Designing a nanobody against an XRE-family regulator

The target is an actinomycete transcriptional regulator with an XRE-family helix-turn-helix domain. The site is a largely helical surface with adjoining loops.

Target sequence: MADAPSPALSPEETGVDGLSQFGARVREFRKARGLTQHQLAETAGIDRKTINRIENTRYSPTLTNVFAIADALEIPANKLL

Starting nanobody: QVQLQESGGGLVQPGGSLRLSCAASGSDGIPDIMGWYRQDPGKGRELVALIGVLGNTLYAGSVKGRFTISRDNAKNTVYLEMSSLKPEDTAVYYCNAARQSRGGSVQDFWGQGTQVTVSS

This is the structural model for those sequences.
């Protein structure tokens, strides 16, 4: 029996506890670093509107978003999840 | 396009260790994230571990403290060191790479899988 691998990764399979928790954690760590959303976006290489939407739970982050944001905030990725 | 080649699976006794390797090749540059998922027959894939290009890591709770993921960017290869293996770790392990394209979409790439069996 062959179980074919899933062709796409679901955001819910990323280990994110829920959109409101992730966004709130991003906001809290960003403020702790003294960064505006614009400054975080530039450092992470993510569009500013996407950062705003992530913090306000209007957009499900991809895994690439999670790691890029964690890298920009200089924290372990698990602190955001 | 990224191609992934896994190796290192096999049969091991409970408490044993294995090291999985996954080499990425292709013309699309280095993946943003690489890592491992695992799957039992008839079930969905579950995350095991991921590592980003700068070394940030993420582990499933069930493997934390027992598994270690690492990445050699010069070889474009990710490794999973598995220790203190349990029968519950028995699964097909799939290498995964993900990158964000210029348009913002995320591309996922998957290996063909390698069997890990933990049994006496």
């Amino acid at each position: 029996m062959a179980d074919a691998p899933s062709p796409a990764l679901s955001p819910e399979e990323t280990g994110v506890d829920g959109l409101s928790q992730f966004g709130a954690r991003v906001r809290e760590f960003r403020k702790a670093r003294g960064l505006t959303q614009h400054q975080l976006a530039e450092t992470a290489g993510i569009d500013r509107k996407t950062i705003n939407r992530i913090e306000n739970t209007r957009y499900s982050p991809t895994l690439t978003n999670v790691f890029a944001i964690a890298d920009a905030l200089e924290i372990p990725a698990n602190k955001l999840l | 396009q990224v191609q992934l080649q896994e190796s290192g699976g096999g049969l091991v006794q409970p408490g044993g260790s294995l090291r999985l390797s996954c080499a990425a090749s292709g013309s699309d540059g280095i993946p943003d994230i690489m890592g491992w998922y695992r799957q039992d027959p008839g079930k969905g894939r579950e995350l095991v571990a991921l590592i980003g290009v700068l070394g940030n890591t993420l582990y499933a709770g069930s493997v934390k403290g027992r598994f270690t993921i690492s990445r050699d960017n010069a070889k474009n290869t990710v490794y999973l060191e598995m220790s203190s293996l349990k029968p519950e770790d028995t699964a097909v392990y799939y290498c995964n790479a993900a990158r964000q394209s210029r348009g913002g979409s995320v591309q996922d790439f998957w290996g063909q899988g390698t069997q890990v069996t933990v049994s006496s």

Numbering runs sequentially along each chain, without an antibody scheme. All structures and binding outcomes here are computed, not measured.

At the start, the nanobody's I33 and L50 cover target L63 and F67, its CDR2 runs past target D71 to L81, and its CDR3 meets target T62 and T64. Each mutant is built on and compared with the baseline, the best design so far.

The first mutant is L54→R, at a CDR2 leucine resting against target D71. It is predicted to improve binding and becomes the baseline. Arginine touches the same residue, and its positive charge probably suits an aspartate better, although no salt bridge is modelled.

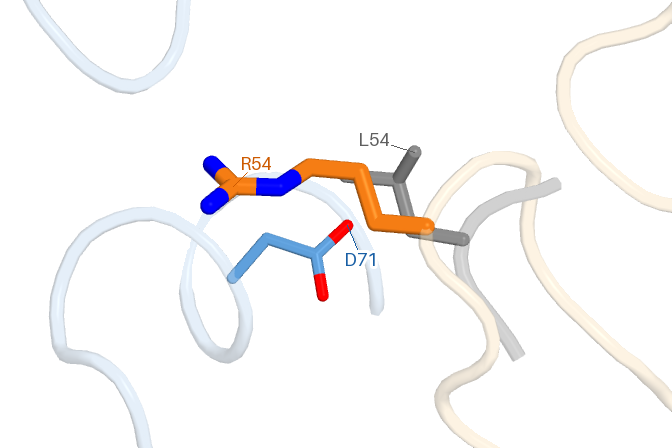
L54→R beside target D71, with the old side chain gray, the new one orange and target residues blue. Throughout, dashed lines are the polar contacts of just the one model drawn; only those that persist from model to model count as bonds in the text.

I33→A + D108→E changes a CDR1 residue lying on target L63, T64 and F67, and a CDR3 residue touching target P7. The pair is predicted to impair binding severely, and no reliable pose emerges. Alanine may leave the hydrophobic patch uncovered, but the two effects cannot be separated.

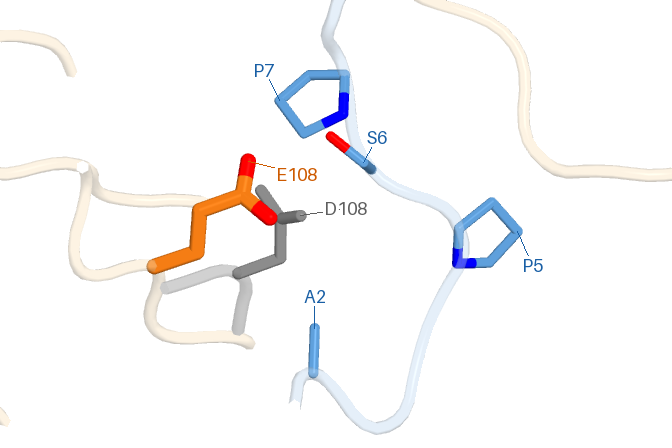
D108→E with target A2, P5, S6 and P7.

Next is G52→V + N56→V, in CDR2. G52 grazes target F67, while N56 packs against target F67, P76 and A77 and hydrogen-bonds to D71 and the backbone of I75 and A77. This is predicted to impair binding. The nanobody docks differently, with both valines only brushing target L81. Valine's side chain cannot make those hydrogen bonds, a plausible cause, though the added bulk at 52 may also matter.

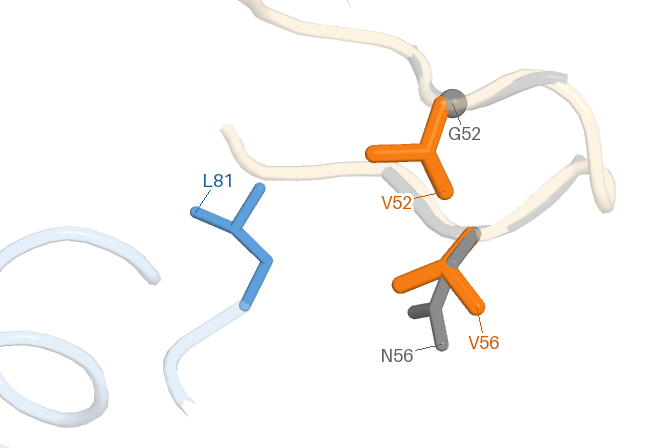
G52→V + N56→V near target L81, with the binders superposed.

I51→F replaces a CDR2 residue in faint contact with target F67. It is predicted to impair binding. The pose changes and phenylalanine finds no lasting partner. The contacts explain little, but the ring may disturb the loop's own packing.

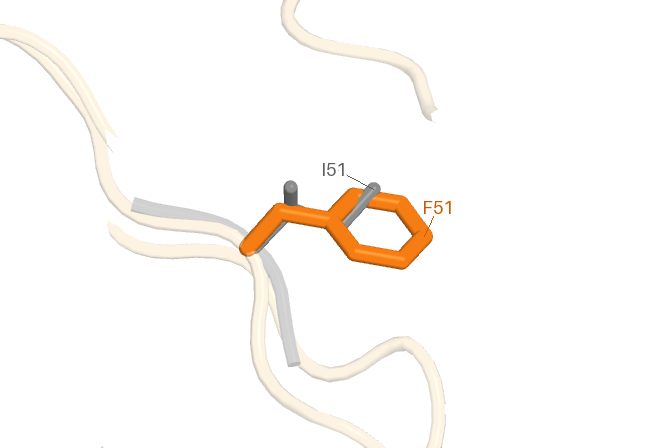
I51→F with the binders superposed and no target residue close enough to draw.

L58→F enlarges a CDR2 side chain that, in this baseline, sits against target F67, N78 and L81. Predicted binding is greatly impaired. The ring keeps F67 and L81 but trades N78 for E13, and the pose shifts. CDR3 gains contacts around target A44 to D47, while binder I33 leaves target L63, and binder N56 and Q100 lose hydrogen bonds to target I75 and T64 respectively. The ring seems too large to fit without displacing its neighbours.

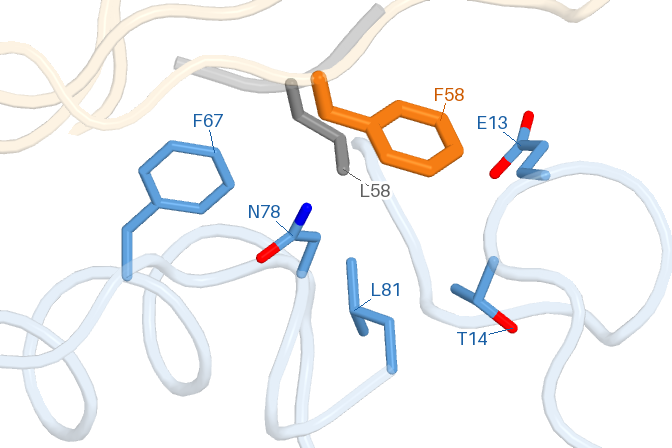
L58→F among target E13, F67, N78 and L81.

In CDR3, Q100→R replaces a glutamine that packs on target T64 and hydrogen-bonds to T64 and N65. The substitution is predicted to improve binding and is carried forward. Arginine bonds instead to the backbone of target A44 and G45, and binder L58 picks up target A77. A long side chain tipped with hydrogen-bond donors is probably well suited to the carbonyls exposed where a helix ends.

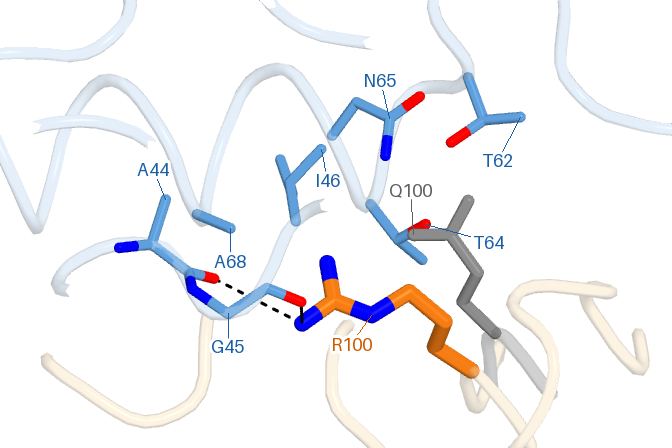
Q100→R with target A44, G45, T64 and N65.

R100→L puts a branched hydrocarbon in place of the arginine bonded to target A44 and G45. It is predicted to impair binding sharply, leaving no dependable pose. Unlike glutamine and arginine, leucine has no polar tip to offer this region.

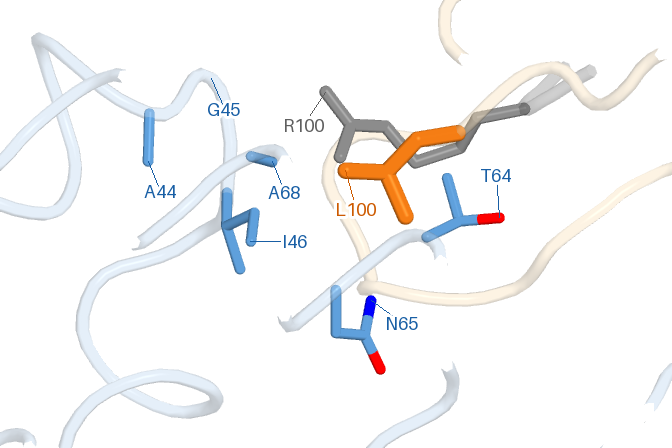
R100→L near target A44, G45, T64 and N65.

R100→Y tries an aromatic ring at the same backbone contact. Predicted binding is badly impaired, again without a trustworthy pose. Tyrosine can donate a hydrogen bond, but its rigid ring presumably cannot place the donor as the flexible glutamine and arginine do.

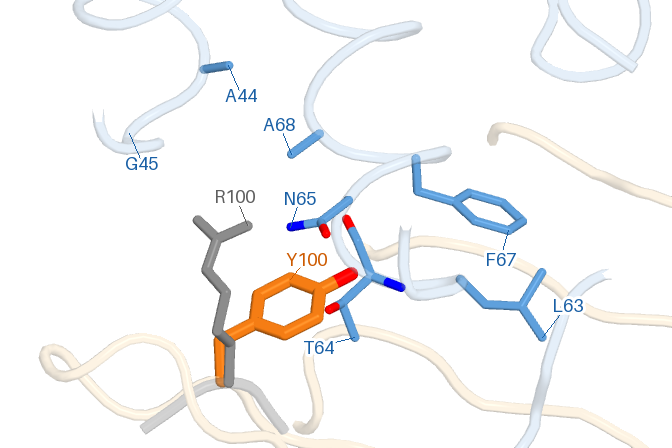
R100→Y overlaid on the baseline pose, near target A44, G45, T64 and N65.

R54→H changes the residue against target D71. Predicted binding is about the same, so arginine stays. Histidine keeps the contact, suggesting that a polar partner may be enough without a full positive charge.

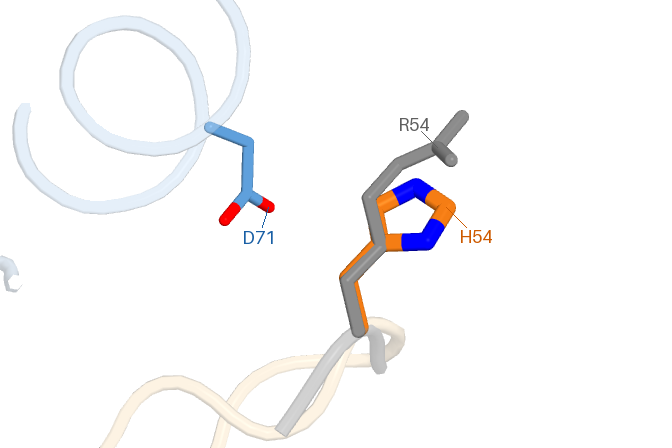
R54→H beside target D71.

N56→I + N96→M alters the asparagine bonded to target D71, I75 and A77, plus a CDR3 residue that skims target P7. The combination is predicted to impair binding heavily, and no convincing pose is found. As with valine, the missing hydrogen bonds at 56 are the likely problem, but neither mutant isolates that position.

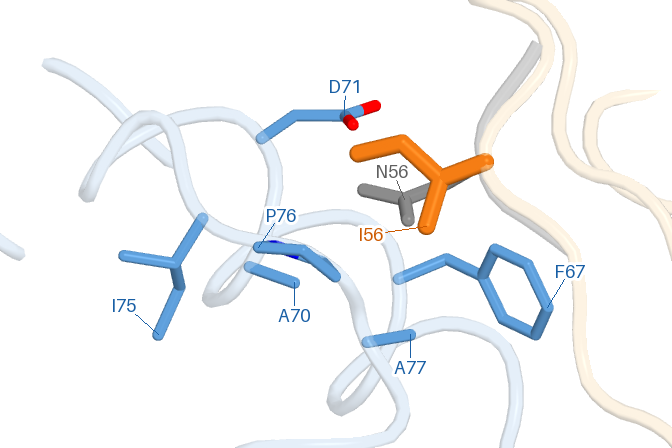
N56→I overlaid on the baseline pose, near target F67, D71, I75 and A77.

R54→W places an indole where arginine meets target D71. It is predicted to impair binding greatly. Tryptophan still touches D71, but binder L58 loses target A77 and N78, while binder Y37, R45 and W110 gain target P5. The bulky, mostly nonpolar ring may both suit the aspartate poorly and unseat CDR2.

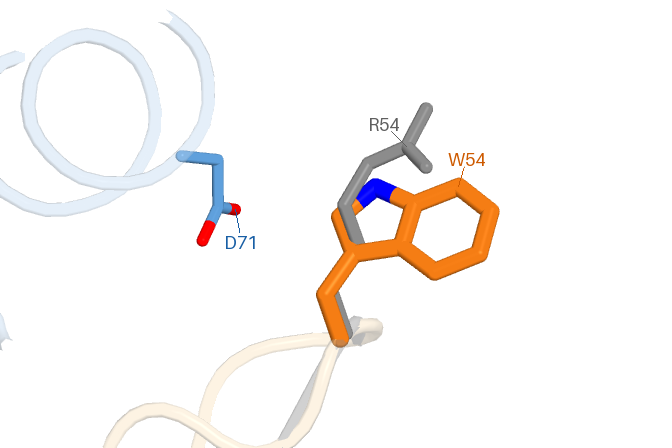
R54→W beside target D71.

P31→F + D108→S combines a CDR1 position that has no persistent target contact with the aspartate on target P7. Together they are predicted to improve binding, and both join the baseline. F31 also stays clear of the target, S108 lies against target P5, and binder L58 lets go of target A77. A small neutral residue may fit the proline-rich N-terminal stretch better, or replacing proline may relax CDR1, so neither substitution can take the credit alone.

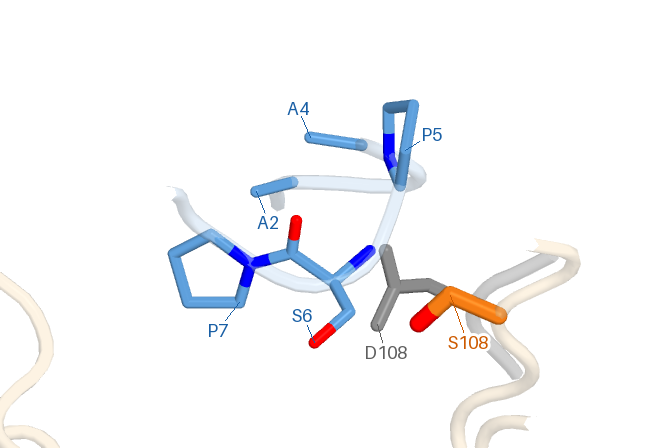
D108→S with target A4, P5, S6 and P7.

G104→S adds a side chain at a CDR3 position without a stable target contact. Predicted binding is essentially unchanged, and glycine is kept. Serine finds no partner either, which probably explains the indifference.

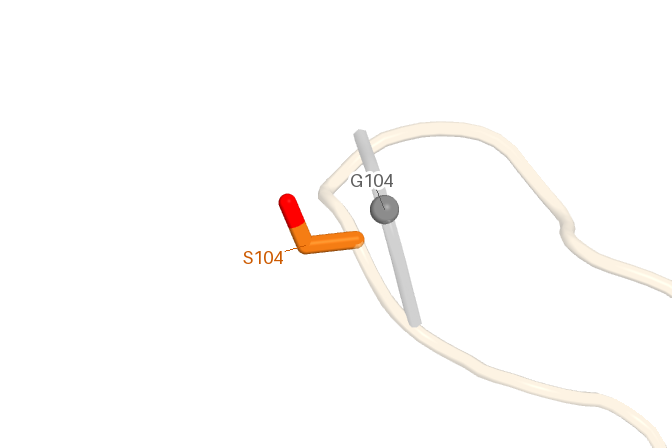
G104→S, with no target residue near enough to draw.

L50→F enlarges the CDR2 residue covering target L63 and F67. Predicted binding holds level, and leucine remains. Phenylalanine covers the same pair, while the pose shifts and binder L47 reaches target L63. This patch apparently accommodates a ring without rewarding it.

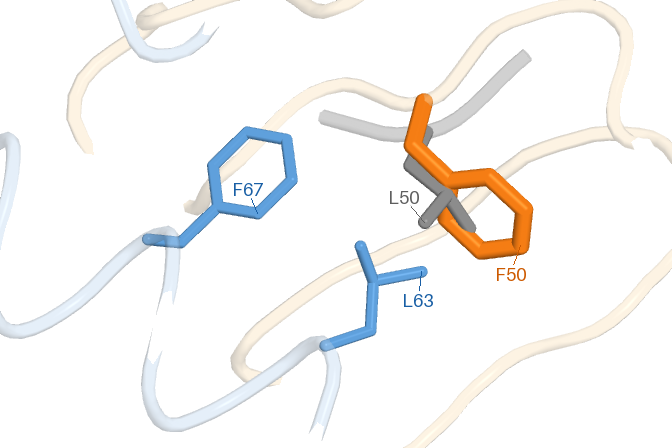
L50→F against target L63 and F67.

I33→L moves the branch point of the side chain on target L63, T64 and F67. It makes little predicted difference and is not adopted. Leucine retains these contacts, so hydrophobic bulk seems to matter more than exact shape.

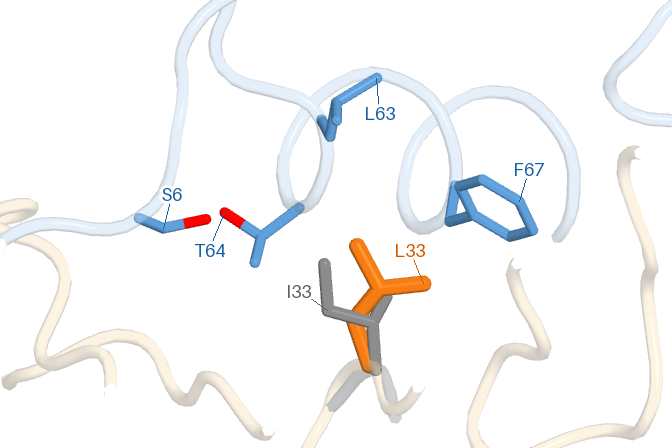
I33→L with target L63, T64 and F67.

I51→P + L58→I changes a residue grazing target F67 and the leucine against target F67, N78 and L81. The pair is predicted to impair binding severely. In a different pose, P51 has no consistent contact, and I58 meets target G18, F22 and L81. Proline could distort the strand and isoleucine could fit poorly, but their shares are unknown.

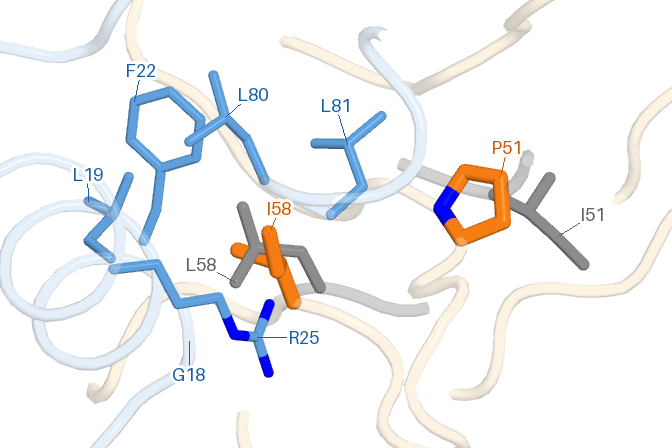
I51→P + L58→I near target G18, F22 and L81, with the binders superposed.

The best design overall is P31→F + L54→R + Q100→R + D108→S. It is predicted to bind much better than the starting nanobody, with moderate confidence in the modelled interface.

Final sequence: QVQLQESGGGLVQPGGSLRLSCAASGSDGIFDIMGWYRQDPGKGRELVALIGVRGNTLYAGSVKGRFTISRDNAKNTVYLEMSSLKPEDTAVYYCNAARRSRGGSVQSFWGQGTQVTVSS

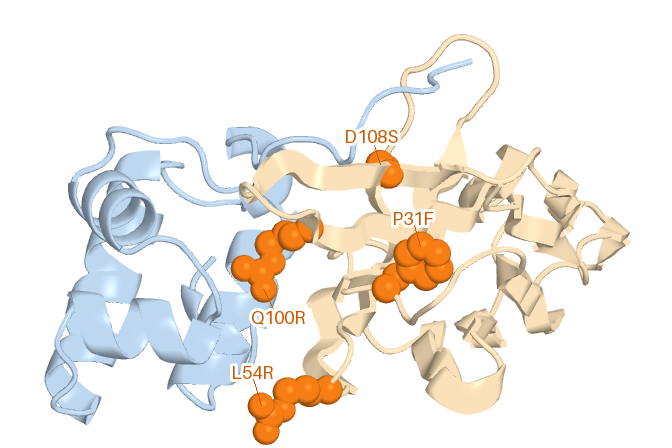
The final complex, with the target pale blue, the binder pale orange and the substituted side chains as orange spheres.

For this target, the predictions favor hydrophobic cover over its L63 and F67, from isoleucine or leucine at binder position 33 and leucine or phenylalanine at 50. In CDR2 they favor arginine or histidine at 54 facing target D71, asparagine at 56 bonding to target D71 and the I75 and A77 backbone, and leucine at 58 against target F67, N78 and L81. In CDR3 they favor arginine at 100, which reaches the target's A44 and G45 backbone and, in the final model, also rests on T64. Serine at 108 near target P5 is supported only together with F31.

The predictions argue against tryptophan at 54, phenylalanine at 51 or 58, and leucine or tyrosine at 100. On the weaker evidence of paired substitutions, they also discourage shrinking 33, making 56 hydrophobic or putting proline at 51.